Researcher: The target is a DUF4251 domain-containing protein from Cytophagales, possibly just one domain of it.

Target sequence: MKIYKILLLGLALLFAAQTGWAQTSKREQRKIEKAEKQRLKEEERQRNRDMVLNLVKDQTYVLEATTLAGRYGQLFPASPTTNFIKVEGDQIIIQTANNVGIGYNGLGGITISGNIREYQVNQDKGGASVFIRFYDPLLGLSTLNLSVQESGYARATVLGNWGGRVTFQGQFVALEESRVFKGRTII

Starting minibinder: DAFDDALDALYEIYKEGFADDNPDTAFLREEADIAYEMAKKSEDPEKRLAYMLGLLRTIIRLYRARQ

In silico complex, binder last:
Amino acid sequence: MKIYKILLLGLALLFAAQTGWAQTSKREQRKIEKAEKQRLKEEERQRNRDMVLNLVKDQTYVLEATTLAGRYGQLFPASPTTNFIKVEGDQIIIQTANNVGIGYNGLGGITISGNIREYQVNQDKGGASVFIRFYDPLLGLSTLNLSVQESGYARATVLGNWGGRVTFQGQFVALEESRVFKGRTII
Amino acid sequence: DAFDDALDALYEIYKEGFADDNPDTAFLREEADIAYEMAKKSEDPEKRLAYMLGLLRTIIRLYRARQ
């Protein structure tokens, strides 16, 4: 009665082979799906890098800030419609607002319109860094260091010759897509 | 006009006082030159006045730094 034991062993080996092949096929399908997902993510990162670099080189963008950092490291939540850095050609507009009081700009803050004197772009690790020297009668000849990630997150530190220091943190937006509200500039 | 005459006089006083190539004043001299350029270029009277005041302030800082 050894023949049925051989047949049972043969069937067991066939089931094991089919089960193993099915598990290998599922594993191969998951690898293909992971590879395609990774390829799509890489393509999106490349598009974002290209978009950021184009906006930076064209000088047509806005940093819409959701957080401001003061000189002493204080953090303030900020409305991105009234707290921003706008770059348009050789013009830079830097605005703060806190929705308390009237302020110099009518929004509880300060609005500065400066002229860009130097603009240097460095491409790095899927993002861009921008150095800006600008002149404004209030701040004098001042600097701004902007860092933009491919994700669209941006941070800019403004250093004025008069000792002013503010860090803007938020989203990097194309000029034509920005919905910021400009207050009155200081004379 | 009277504004341009005053602006030019202010700039000439600065240029005469700080004509040397002293590296210690280079940053403020660049700022002064930019302020003058912007004051001459601007057509908006409020901006022109702001730039002239900026030039004056920079010259005062240059003068204090000499002393």
């Amino acid at each position: 009665m050894k023949i049925y034991k051989i047949l049972l062993l043969g069937l067991a080996l066939l089931f094991a082979a089919q089960t193993g092949w099915a598990q290998t096929s599922k594993r191969e399908q998951r690898k293909i799906e992971k590879a395609e997902k990774q390829r799509l993510k890489e393509e999106e990162r490349q598009r974002n890098r290209d978009m950021v670099l184009n906006l930076v080189k064209d000088q047509t963008y806005v940093l819409e800030a959701t957080t401001l950092a003061g000189r002493y490291g204080q953090l303030f939540p900020a409305s991105p419609t009234t707290n921003f850095i706008k770059v348009e050609g050789d013009q830079i507009i830097i605005q703060t607002a806190n929705n308390v009081g009237i302020g110099y700009n009518g929004l509880g803050g300060i609005t500065i319109s400066g002229n860009i004197r130097e603009y240097q772009v460095n491409q790095d690790k899927g993002g861009a860094s921008v150095f800006i020297r600008f002149y404004d009668p209030l701040l004098g000849l001042s600097t701004l260091n902007l860092s933009v990630q491919e994700s669209g997150y941006a941070r800019a530190t403004v250093l004025g010759n008069w000792g002013g220091r503010v860090t803007f943190q938020g989203q990097f937006v194309a000029l034509e897509e920005s919905r910021v509200f400009k207050g009155r500039t200081i004379i | 006009d009277a504004f341009d005459d005053a602006l030019d006089a202010l700039y000439e006083i600065y240029k005469e006082g700080f004509a040397d190539d002293n590296p210690d004043t280079a940053f403020l001299r660049e700022e002064a030159d930019i302020a003058y350029e912007m004051a001459k270029k601007s057509e908006d009277p409020e901006k022109r006045l702001a730039y002239m005041l900026g030039l004056l302030r920079t010259i005062i800082r240059l003068y204090r730094a000499r002393q």

Modeller: All structures and outcomes here are computed, not measured, with changes in binding reflecting how a prediction model rates each candidate's interface.

Researcher: How does the binder mutation I34M fare?

Modeller: It ranks far worse than the starting design, which remains the current lead. Ile34, on the binder's second helix, lies against the target's Arg117, Tyr135 and Leu141. With methionine, the model cannot place the binder reliably. Both side chains are hydrophobic, so the site probably depends on isoleucine's compact, branched shape too.

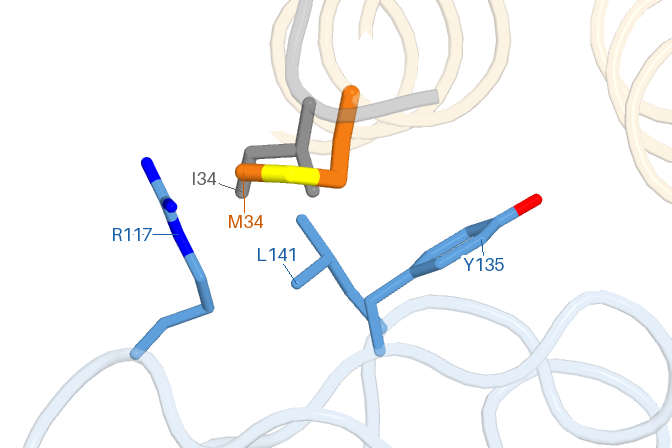
I34M with target residues Arg117, Tyr135 and Leu141, showing the old side chain in gray, the new one in orange and the target's residues in blue. Each close-up shows one of several predicted models, with close polar atoms joined by dashes; the discussion ignores those that don't recur across predictions.

Researcher: What about E30H with E31I?

Modeller: The pair is a much poorer predicted binder. On the second helix, Glu30 forms a salt bridge with the target's Arg133 and touches Leu141. Glu31 rests against the target's Tyr135, Gly140 and Leu141, and hydrogen-bonds to Asn161 and the Leu141 backbone. Removing both carboxylates plausibly costs these polar links, but the candidate's pose is uncertain and I cannot divide the blame.

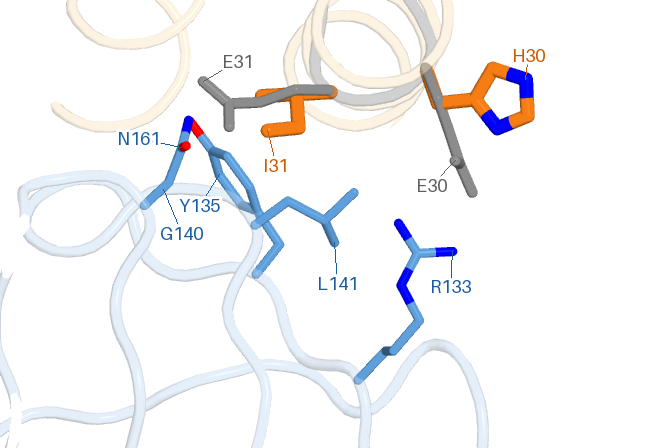
E30H and E31I laid onto the earlier design's pose, with target residues Arg133, Tyr135, Gly140, Leu141 and Asn161.

Researcher: And E30L on its own?

Modeller: That ranks far worse, and no dependable complex emerges. Leucine could in principle still touch the target's Leu141, but it cannot pair with Arg133. Since this is the only mutation, it suggests that the binder needs the negative charge at position 30.

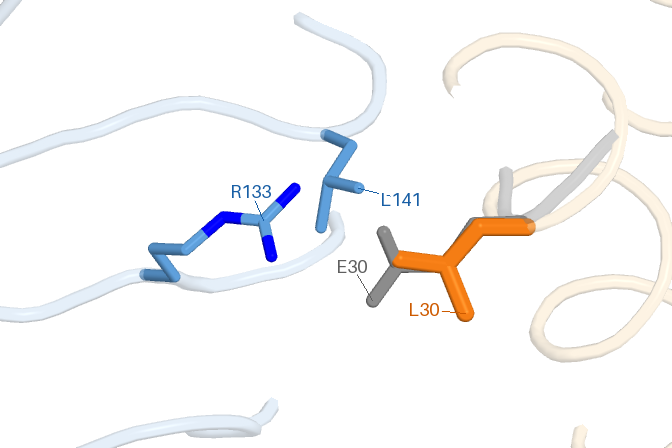
E30L laid onto the earlier design's pose, with target residues Arg133 and Leu141.

Researcher: What happens with Y51N and R57A?

Modeller: The ranking falls a long way. Both sit on the binder's third helix. Tyr51 covers the target's Tyr135 and Pro137, while Arg57 hydrogen-bonds to the Pro137 backbone and leans on Trp162. Asparagine lacks the ring and alanine lacks the reach, so either could explain why the binder no longer docks convincingly.

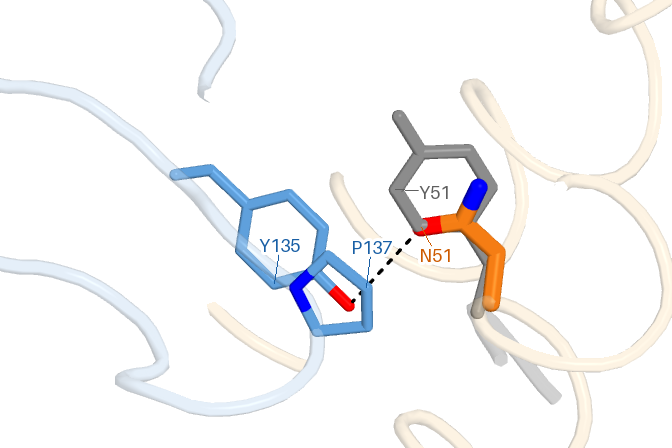
Y51N with target residues Tyr135 and Pro137.

Researcher: How do I34F and M38K do together?

Modeller: They make a far poorer predicted binder, with no trustworthy pose. Phenylalanine may be too bulky for Ile34's place among the target's Arg117, Tyr135 and Leu141. One helical turn along, lysine replaces the Met38 that touches the target's Asn115, adding positive charge near Arg117. Either or both could be responsible.

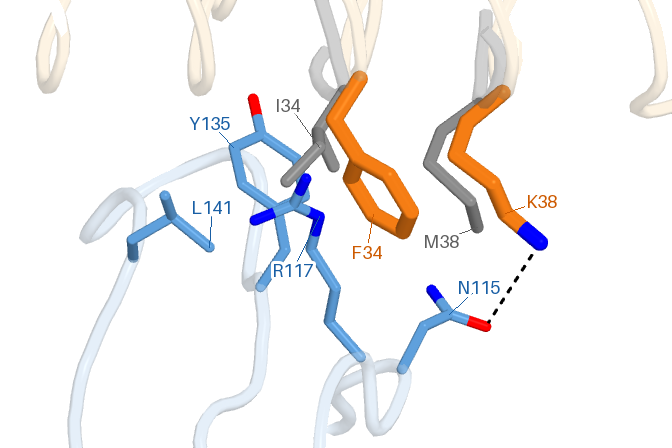
I34F and M38K with target residues Asn115, Arg117, Tyr135 and Leu141.

Researcher: What about A35S with E46D?

Modeller: This candidate ranks worse, and its placement is unreliable. The binder's Ala35, on the second helix, sits against the target's Tyr135, where a polar hydroxyl may suit less well than a plain methyl. Glu46, on the third helix, only grazes the target's Ile187, though aspartate is also less favorable in helices. Their effects cannot be separated.

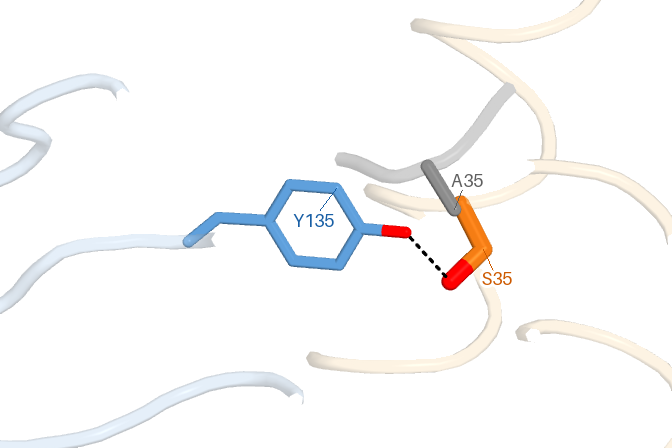
A35S with target residue Tyr135.

Researcher: And E31R with I34H?

Modeller: Predicted binding is much poorer. Arginine reverses the charge at binder position 31 and cannot accept hydrogen bonds as glutamate does near the target's Leu141 and Asn161. Histidine puts a polar ring where Ile34 meets the target's Arg117, Tyr135 and Leu141. Both seem plausible causes, but the model settles on no pose that could confirm either.

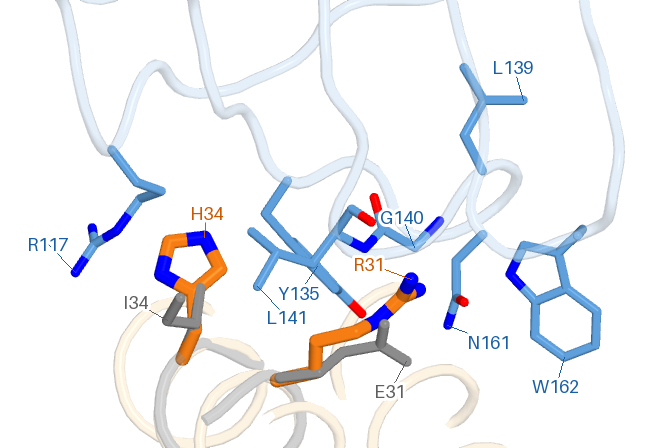
E31R and I34H laid onto the earlier design's pose, with target residues including Arg117, Tyr135, Leu141 and Asn161.

Researcher: What does Y51V do?

Modeller: It ranks worse than the current lead and leaves the docking in doubt. Valine is hydrophobic, but probably too short to span the target's Tyr135 and Pro137 as the binder's tyrosine ring does.

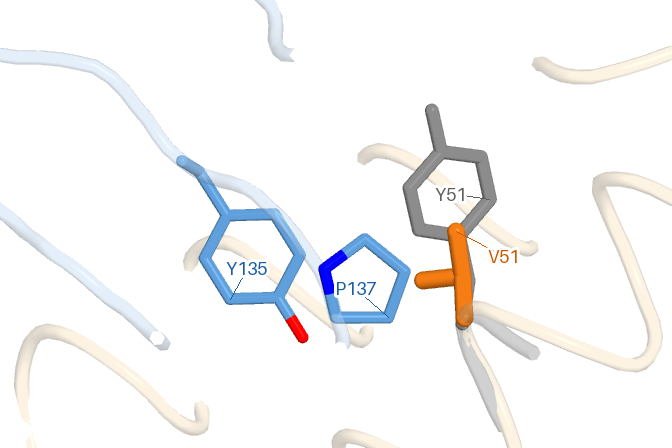
Y51V with target residues Tyr135 and Pro137.

Researcher: How about E31P with R57M?

Modeller: That is a far poorer predicted binder, without a credible bound arrangement. Proline gives up Glu31's hydrogen bonds to the target's Leu141 and Asn161, and may distort the binder's second helix. Methionine cannot replace Arg57's hydrogen bond to the target's Pro137 backbone. The loss could come from either position.

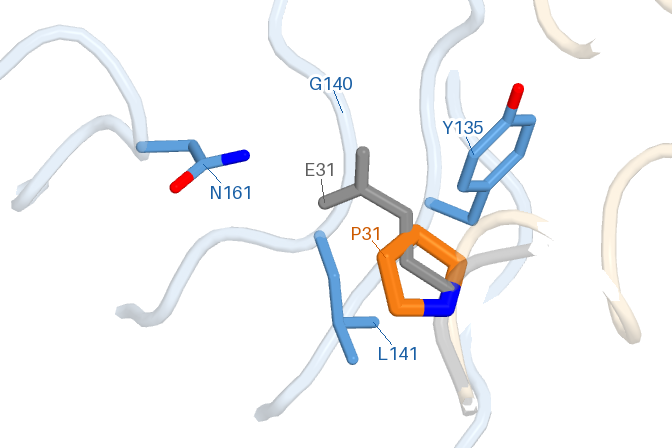
E31P with target residues Tyr135, Gly140, Leu141 and Asn161.

Researcher: And Y51I?

Modeller: It ranks worse, so the starting design is still the current lead. The binder's Ile51 keeps the contact with the target's Tyr135 but loses Pro137. The binder's Met38 now also touches Tyr135, without making up the difference. As with valine, I infer that a smaller side chain covers too little of this patch.

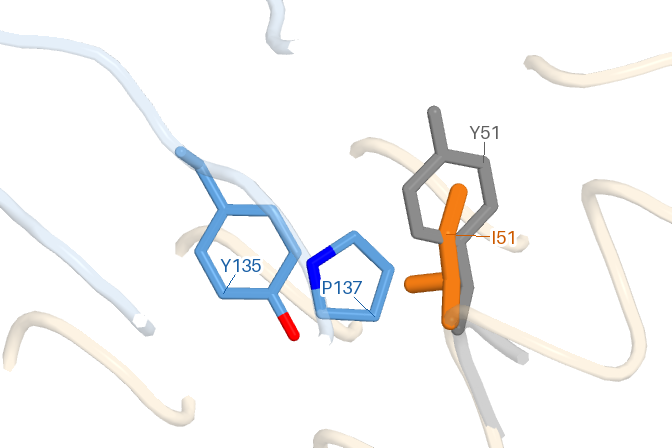
Y51I with target residues Tyr135 and Pro137.

Researcher: What comes of M38L?

Modeller: It is a better predicted binder and becomes the current lead. In the starting design, Met38 touches only the target's Asn115. Leucine keeps that contact and adds Tyr135, joining the binder's Ile34, Ala35 and Tyr51 around that ring. Its branched, less flexible side chain probably fits this nonpolar cluster more snugly.

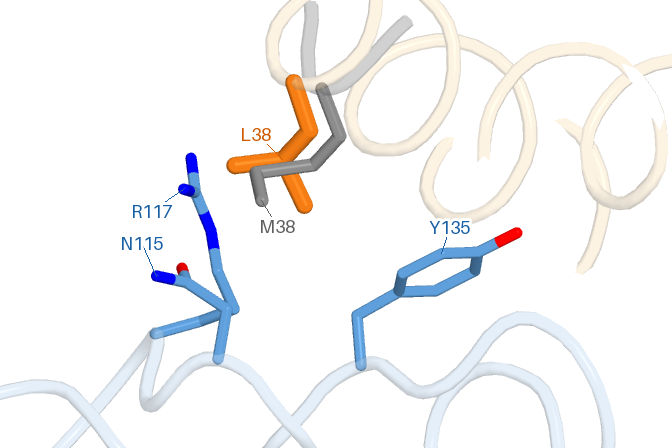
M38L with target residues Asn115, Arg117 and Tyr135.

Researcher: What if Y51W and A65V are added to that?

Modeller: The ranking is essentially unchanged, and neither mutation is kept. The binder's Trp51 holds on to the target's Tyr135 and Pro137, and its larger ring system also reaches Gly114. Position 65, late in the third helix, makes no lasting target contact as alanine or valine. The extra coverage brings no net gain in this pairing.

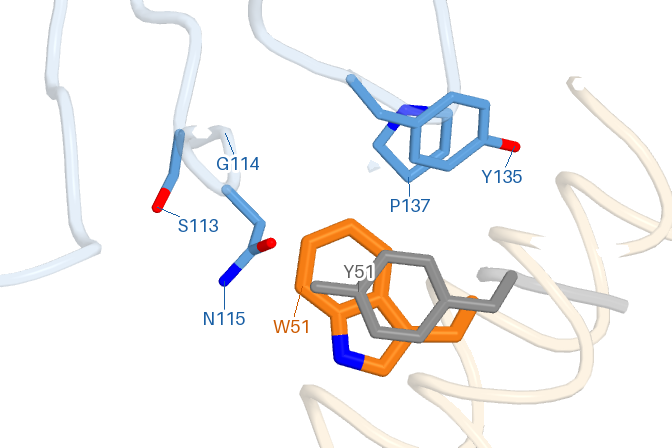
Y51W with target residues Ser113, Gly114, Asn115, Tyr135 and Pro137.

Researcher: And Y51W with F27I?

Modeller: This pair ranks better, and both mutations join M38L in the current lead. Trp51 again spans the target's Gly114, Tyr135 and Pro137. On the binder's second helix, Phe27 lies against the target's Leu141 and Asn161, whereas Ile27 only brushes them, so that ring appears dispensable here. The contacts do not explain why this pairing helps when the previous one does not, and neither mutation appears alone, so the credit stays with the pair.

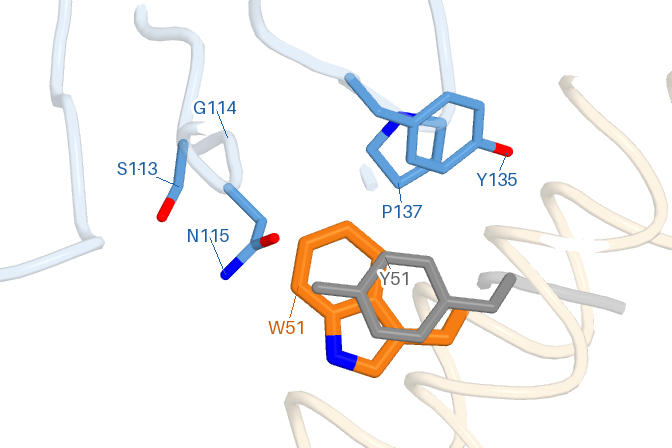
Y51W with target residues Ser113, Gly114, Asn115, Tyr135 and Pro137.

Researcher: How does I34D fare?

Modeller: It ranks far below the current lead and is dropped. Aspartate might seem a partner for the target's Arg117, but the model finds no convincing way to dock this candidate. A short, charged side chain probably sits badly against the target's Tyr135 and Leu141. Together with the other replacements for Ile34, this points to a need for both hydrophobicity and the right shape.

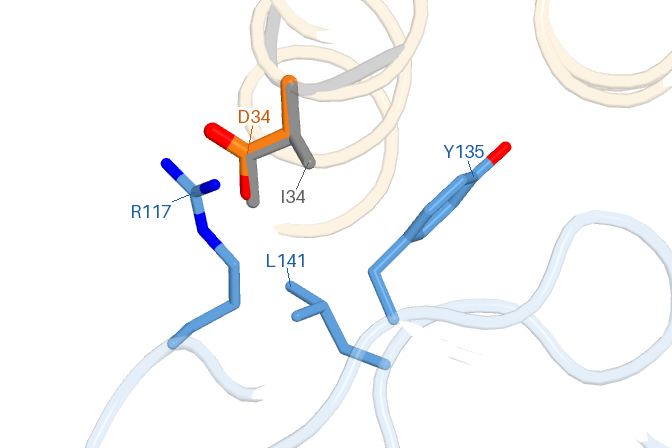
I34D laid onto the earlier design's pose, with target residues Arg117, Tyr135 and Leu141.

Researcher: What about D24K with K47R?

Modeller: The result is a better predicted binder, and it takes over as the current lead. On the binder's third helix, Lys47 barely reaches the target's Gln91, whereas Arg47 hydrogen-bonds to the backbone of the target's Ser113. Arginine's broad guanidinium group suits backbone carbonyls, so that bond may contribute. Position 24 lies in a binder loop and has no persistent target contact before or after, but its charge reversal could matter indirectly.

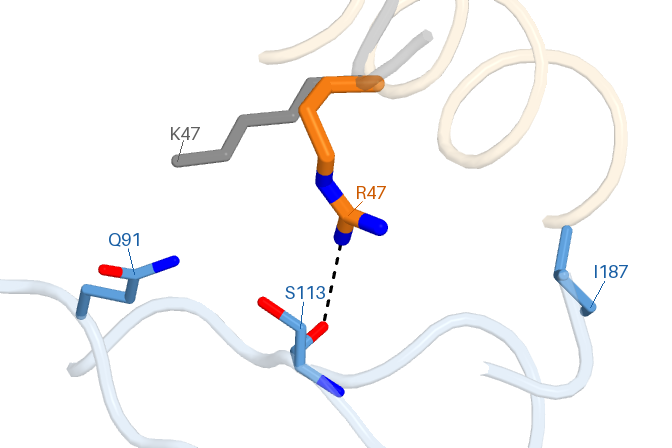
K47R with target residues Gln91, Ser113 and Ile187.

Researcher: Which design comes out best overall?

Modeller: That one, carrying D24K, F27I, M38L, K47R and Y51W. It ranks far better than the starting design, and its interface is predicted with confidence.

Final sequence: DAFDDALDALYEIYKEGFADDNPKTAILREEADIAYELAKKSEDPERRLAWMLGLLRTIIRLYRARQ

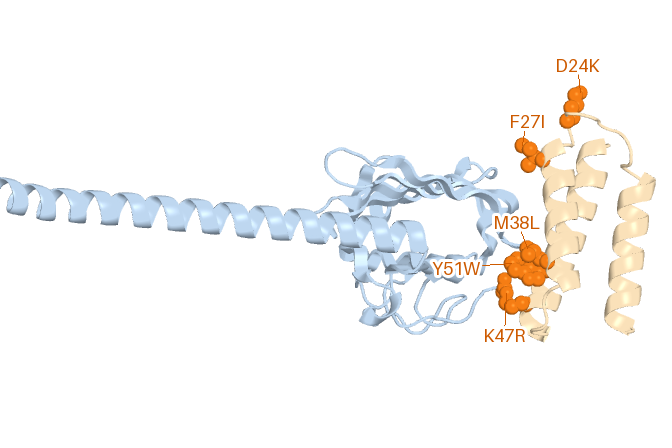
The whole final complex, with the target in pale blue, the binder in pale orange and the side chains that differ from the start as orange spheres.

Researcher: So what does this target want from a binder?

Modeller: The predictions favor close nonpolar packing around the target's Tyr135, Pro137 and Leu141. On the binder, that means isoleucine at 34, leucine at 38, probably a small alanine at 35, and an aromatic ring at 51, either tyrosine or tryptophan. The binder's Ala50 and Leu53 add packing against the target's Ile187.

Around that core, they favor matched polar partners. The binder's Glu30 pairs with the target's Arg133, and its Glu31 hydrogen-bonds to Asn161 and the Leu141 backbone. The binder's Glu37 pairs with Arg117, though no candidate varies it. Binder arginines reach the target's backbone, Arg47 at Ser113 and Arg57 at Pro137 and Leu138. The evidence for positions 31, 35, 47 and 57 is less direct, since they change only alongside other mutations.

The predictions argue most clearly against replacing Ile34, even with methionine, against giving up the acid at 30, and against trading the ring at 51 for a smaller aliphatic side chain.